Target, an antibiotic biosynthesis monooxygenase from Actinomycetota: MHTVIVTLKAQPGKGQVIVDALAASLPDTRAYAGCKLVETYVDEDDPDTIILWEKWDERASQGTYMAWRGTQTPSPELAGALAAAPTFVHYTLKPGV

Starting nanobody: EVQLVESGGGLVQAGGSLRLSCAASGFISDRDQLYWYRQAPGKEREWVAAIIGERMKFYADSVKGRFTISRDNSKNTVYLQMNSLKPEDTAVYYCNVDPYESEDPDDDYWGQGTQVTVSS

The predicted pose of the binder on its target:
Amino acid sequence: MHTVIVTLKAQPGKGQVIVDALAASLPDTRAYAGCKLVETYVDEDDPDTIILWEKWDERASQGTYMAWRGTQTPSPELAGALAAAPTFVHYTLKPGV
Amino acid sequence: EVQLVESGGGLVQAGGSLRLSCAASGFISDRDQLYWYRQAPGKEREWVAAIIGERMKFYADSVKGRFTISRDNSKNTVYLQMNSLKPEDTAVYYCNVDPYESEDPDDDYWGQGTQVTVSS
């Protein structure tokens, strides 16, 4: 099981635009081979900071998804609402901590 | 290790166009995150554009509709097409690669930059 945290920084006041665009696009992500979980979180102190908490069966599955996503036209609403480049951070689970 | 060399900068009149190139040594994959940043004198480095794959493109608000990021995997090169240039676009432009296969957060790569100067 592999974890990815994606951070999306919205332009001031556009956090909800990103959330709405994700609601439209994340069903396809959840259906992709190897995807086990995608959850969207909004920073309680900054509604323009959104993270995705992703679980994949393995890192390579998420990599294959990203290559496929790179061949698709992104949501204009999502792309238009960002203030910064999206970041992707890969994590190792530490069992028993 | 990836080495990055930017080119295509120069002096251009306002309203003009330039195309920046970023040639990478070594392989850049469809999963790598590729960026353009810029830094004007006395200012912090700011994000301009990002591309993941061929079609996942993102732009800073200040450049939307004027700049287009693209890549050519056969040439291992990232481009920034800059149209309708304004004096405020004057900066050193940097290419950045954040490799997907790296687990080290310090393992991203930067070029040395190319100067863009837009005269009024």

The site spans the target's helical stretch from R59 to T71, the loop Q72 to P74, helical residues L78 to G80, the loop L82 to P86 and the strand F88 to H90, along with Q11. Numbering is sequential along each chain, not by an antibody scheme, and all mutations are in the nanobody. Every structure and reported effect comes from computation, not measurement.

The starting sequence, which has no reliably modelled binding position, is the first incumbent. Each trial mutates the incumbent and is compared with it.

Trial 1, R31I in CDR1, ranks about the same. Replacing a charged side chain with a hydrophobic one leaves the nanobody's position unresolved, and the start remains the incumbent.

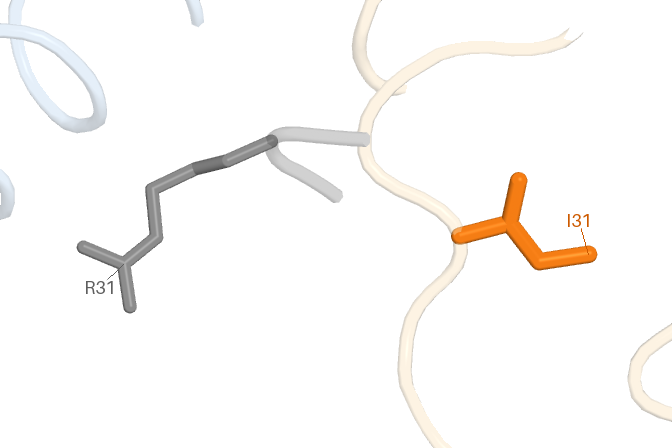
R31I, with the old binder overlaid on the new pose and no target residue near enough to draw; close-ups show old side chains in gray, new ones in orange and target residues in blue. Dashes in these pictures mark polar contacts in a single prediction; the text counts only contacts that most of the models share.

Trial 2, D30Y in CDR1, ranks worse and is dropped. Neither the aspartate nor the tyrosine version docks convincingly, so contacts cannot explain the difference.

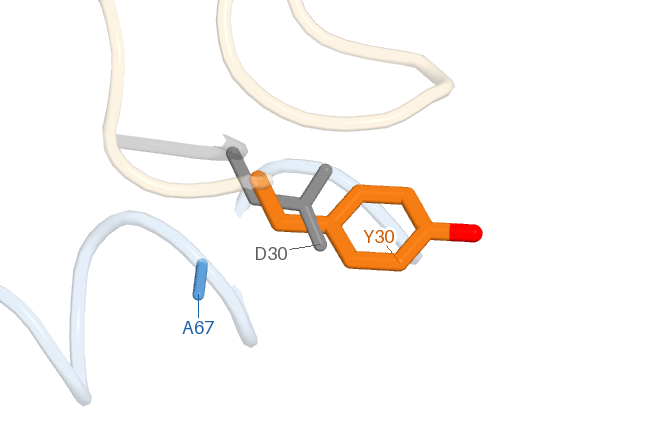
D30Y with target residue A67.

Trial 3 combines Q33I, R55Y and Y100I, one in each CDR, and is predicted to weaken binding. The loops become more hydrophobic, but still no dependable interface forms. The incumbent stays.

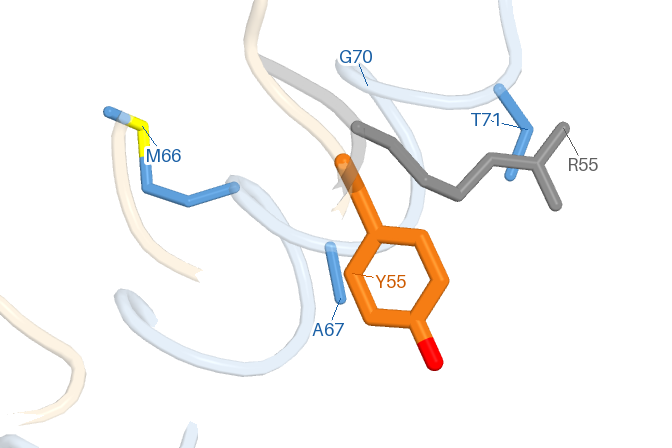
R55Y with target M66, A67, G70 and T71, the old binder overlaid on the new pose.

Trial 4 makes P99L, Y100F and D106N in CDR3. It ranks better and becomes the incumbent, with a well-defined pose for the first time. F100 lies against target R59, G63 and H90, and its backbone hydrogen-bonds to R59. A ring without a hydroxyl may suit the flat patch at G63. L99 and N106 make no consistent contact, but losing a proline and a negative charge could reshape the loop, so the credit belongs to the set.

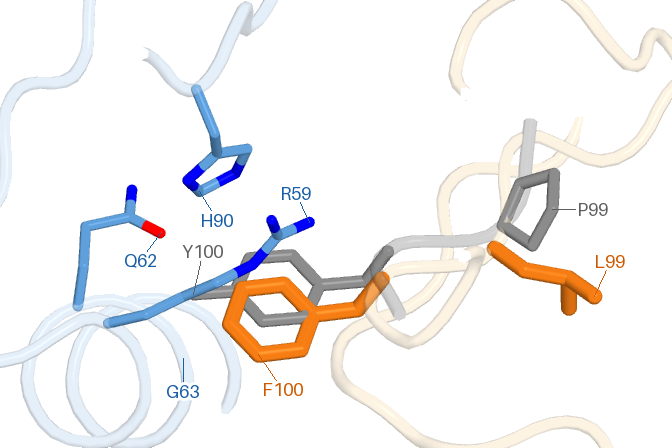
Y100F and P99L with target R59, Q62, G63 and H90.

In trial 5, M56I and F58P in CDR2, with F100W in CDR3, are predicted to destabilize the complex severely. In the incumbent, M56 rests on target R69, and F58 covers the nonpolar patch of A79, L82 and P86. The variant has no reliable pose and is discarded. Proline may disrupt the backbone at 58, and tryptophan may be too large at 100.

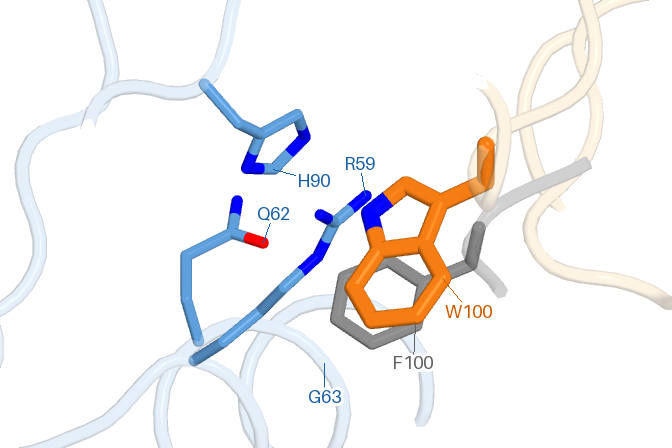
F100W with target R59, Q62, G63 and H90.

Trial 6, A50K in CDR2 with D98T in CDR3, ranks far worse. A50 only grazes target A85, as D98 does F88, yet the defined pose disappears and the pair is dropped. A long, charged lysine may not fit where alanine sits.

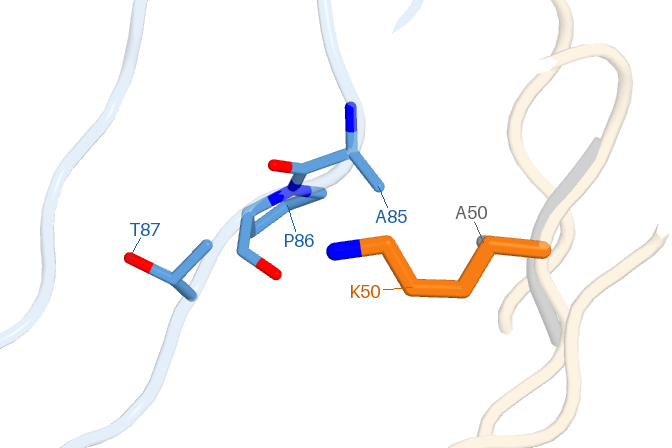
A50K with target A85, P86 and T87, the variant overlaid on the earlier design's pose.

Trial 7 brings Y35F in CDR1 together with E54T and M56E in CDR2, and is predicted to weaken binding greatly. The incumbent has Y35 against target A85, a backbone hydrogen bond from E54 to G70, and M56 on R69. The variant cannot be placed with confidence, even though glutamate at 56 might in principle pair with R69. It is not kept.

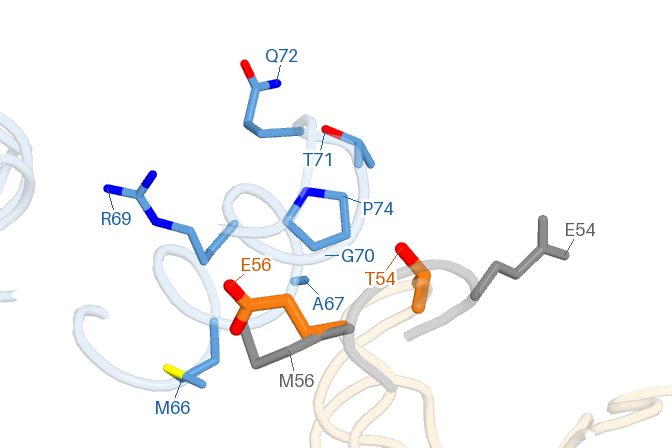
M56E and E54T with target M66, A67, R69, G70, T71, Q72 and P74.

Trial 8, with Y35R, R55Y and F58I, ranks worse and is set aside. The incumbent's R55 bonds backbone to backbone with target G70, leans on T71 and hydrogen-bonds to T73. Changing it while also removing the rings that cover A85 and the A79 patch leaves no clear pose, and any of the changes could be responsible.

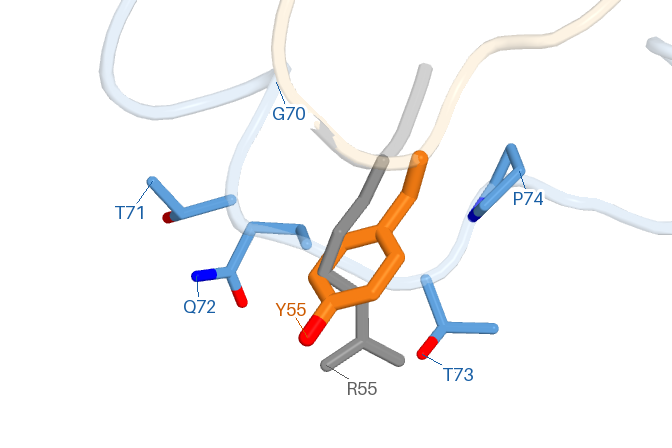
R55Y with target G70, T71, Q72, T73 and P74.

Trial 9 introduces Y35W, G53L and D98F, which are predicted to destabilize the complex sharply. Y35 sits on target A85, while G53 and D98 brush G70 and F88. Every replacement is larger, so crowding could explain why the pose is lost. The incumbent stands.

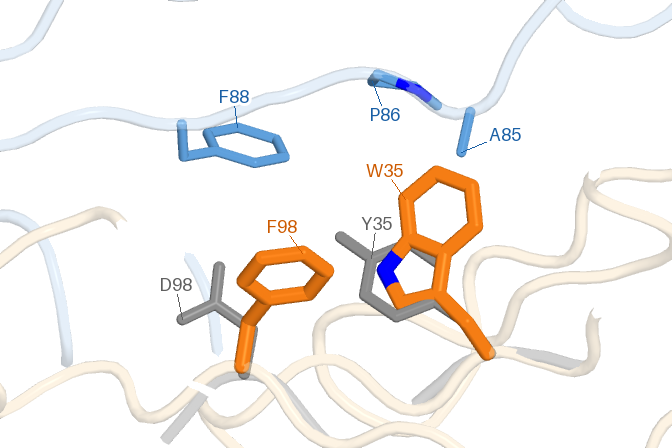
Y35W and D98F with target A85, P86 and F88, the variant overlaid on the earlier design's pose.

Trial 10, R31I and Q33N in CDR1 with M56Y in CDR2, ranks far worse and is dropped. Beforehand, R31 lies on target G63, Q33 on F88 and M56 on R69. Afterwards the docking is uncertain, and this trial alone cannot say which mutation is at fault.

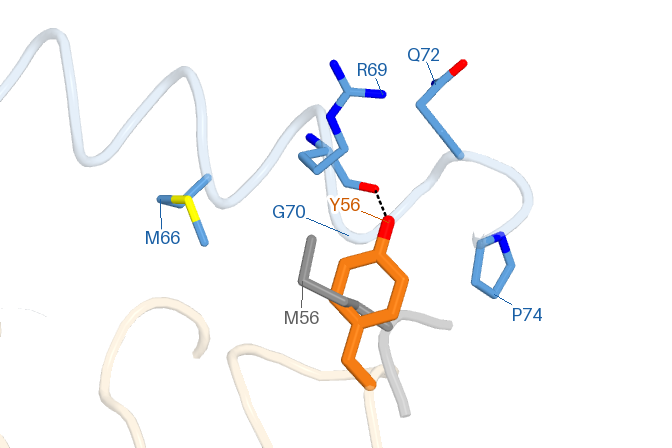
M56Y with target M66, R69, G70, Q72 and P74.

In trial 11, D30N, A50P and R55I are predicted to weaken binding substantially. The incumbent's contacts from D30 to target A67, A50 to A85 and R55 to the G70–T73 stretch give way to an unresolved pose. Proline could distort the strand at 50, and isoleucine offers no side-chain hydrogen bond at 55. None is carried forward.

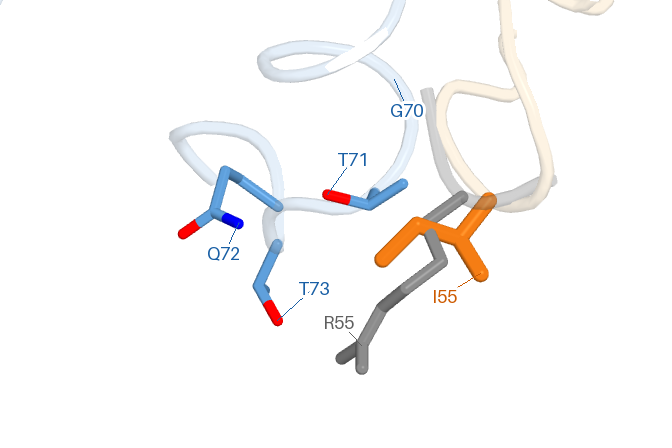
R55I with target G70, T71, Q72 and T73.

Trial 12, M56Y alone, ranks far better and becomes the incumbent. Where methionine meets only target R69, tyrosine spreads across R69, G70, T73 and P74, and its backbone hydrogen-bonds to that of Q72. The broad ring probably fills the corner where the helix gives way to the loop. In CDR3, P105 gains contact with target R59, and N106 bonds to the backbone of H90. This result suggests that R31I, Q33N or both caused the loss in trial 10.

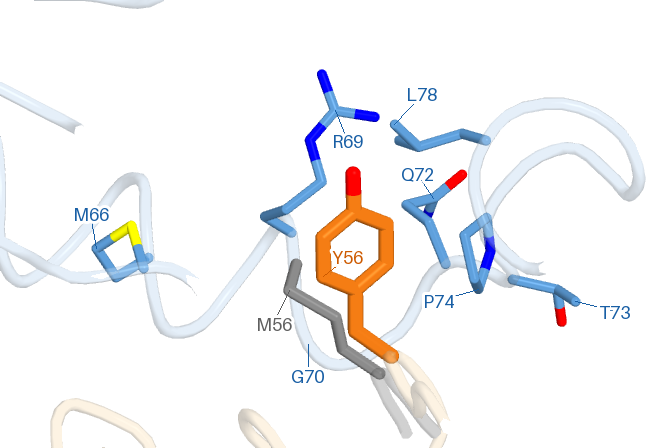
M56Y with target M66, R69, G70, Q72, T73, P74 and L78.

Trial 13 pairs D30N in CDR1 with I52F in CDR2 and is predicted to strengthen binding, so both are kept. N30 touches target A67 just as aspartate does. F52 retains isoleucine's contacts with M66 and F88 and also reaches P86, making better hydrophobic filling a plausible, though not isolated, cause. Elsewhere, nanobody Y56 settles against target Q72, N106 meets V89, and D61 hydrogen-bonds to Q11, while W47 leaves L82 and F100 leaves H90.

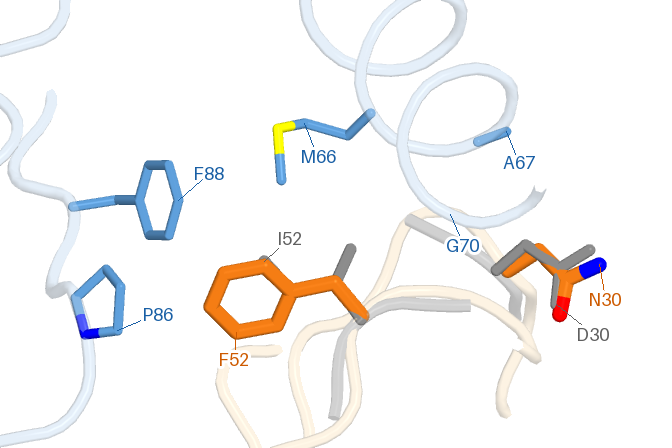
I52F and D30N with target M66, A67, G70, P86 and F88.

Trial 14, D32E with Q33K in CDR1, ranks far worse. D32 has no persistent target contact, whereas Q33 lies on target M66 and F88. With both side chains lengthened and a positive charge added, no trustworthy pose remains, and the incumbent is retained.

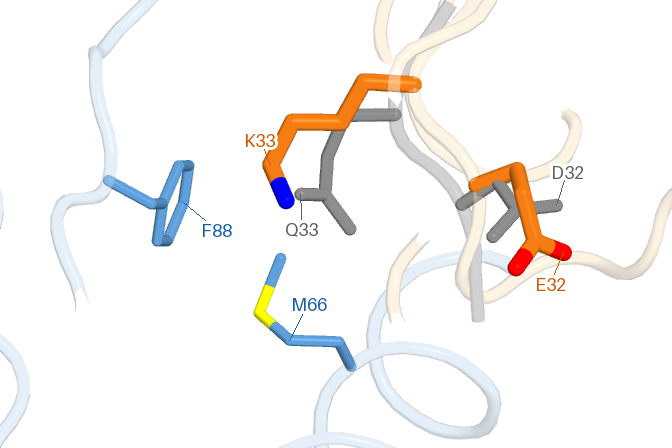
Q33K and D32E with target M66 and F88.

Trial 15, D32E with K57A in CDR2, is predicted to destabilize the complex strongly and is dropped. The pose survives: position 32 stays off the target, and 57 still just skims target P74. R55 and Y56 gain hydrogen bonds to the target backbone at T71 and G70, but Q33 loses M66, and P105 loses R59 and H90. The mutated residues' own contacts do not explain the result. D32E is common to this trial and the previous one, hinting that aspartate supports the shape of CDR1.

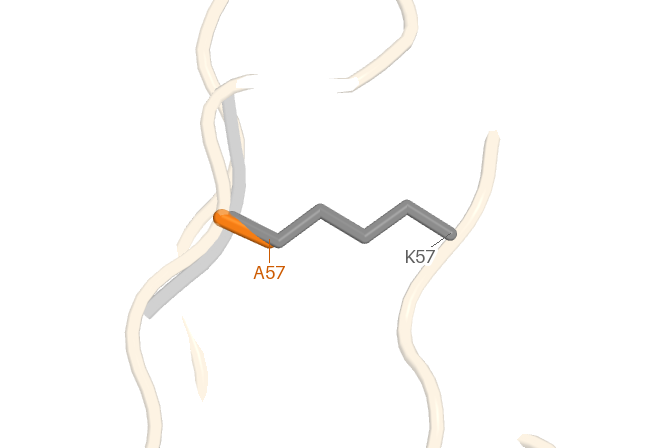
K57A, with no target residue near enough to draw.

Trial 16 combines Q33K, F58L and D108T, one in each CDR. It ranks better and becomes the incumbent. K33 keeps target F88 but gives up M66, L58 keeps P74, A79, L82 and P86 but gives up L78, and position 108 stays clear of the target. Also lost are N30's contact with A67, Y35's hydrogen bond to the P86 backbone, and Y56's packing against Q72. The contacts therefore do not account for the gain. Lysine is evidently tolerated at 33 here, which adds to the suspicion of D32E.

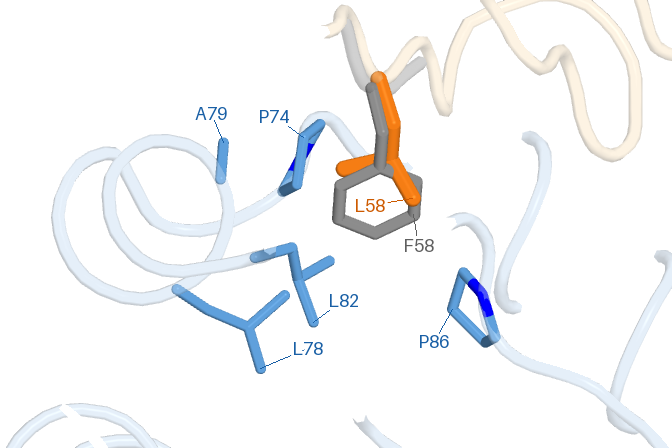
F58L with target P74, L78, A79, L82 and P86.

This last incumbent is the best design overall. It carries D30N, Q33K, I52F, M56Y, F58L, P99L, Y100F, D106N and D108T, ranks far better than the start, and has a confidently predicted interface.

Final nanobody: EVQLVESGGGLVQAGGSLRLSCAASGFISNRDKLYWYRQAPGKEREWVAAIFGERYKLYADSVKGRFTISRDNSKNTVYLQMNSLKPEDTAVYYCNVDLFESEDPNDTYWGQGTQVTVSS

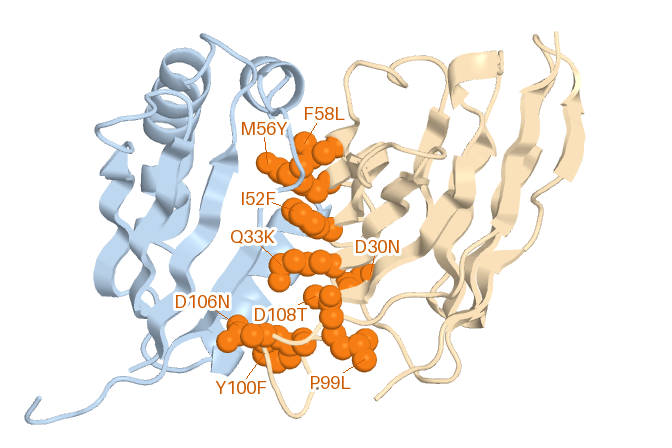
The final complex, with the target in pale blue, the binder in pale orange and side chains that differ from the start as orange spheres.

Against this target, the predictions favor a CDR2 that combines hydrophobic packing with backbone pairing. The firmest preference is tyrosine at nanobody position 56, across target R69 to P74, the only gain traced to a single mutation. Around it, the backbones of E54 and R55 bond to target G70, phenylalanine at 52 covers M66, P86 and F88, and leucine or phenylalanine at 58 covers A79, L82 and P86. Nanobody Y35 and framework W47 lay rings over the target's alanine-rich loop, while framework D61 and K64 add hydrogen bonds to Q11 and the A79 backbone.

On the other side, the predictions favor phenylalanine at nanobody position 100 against target R59 and G63, P105 against R59 and H90, and asparagine at 106 bonding to the H90 backbone. In CDR1, they favor keeping R31 on target G63, with lysine or glutamine at 33 reaching F88.

The changes to avoid are less certain, because they come in combinations. Designs rank worse with D32E, with replacements of Y35 or R55, with larger residues or proline at the close-lying positions 50 and 53, with replacements of D98, and with proline or isoleucine at 58. A mutation from a losing combination can still deserve its own trial, as M56Y shows.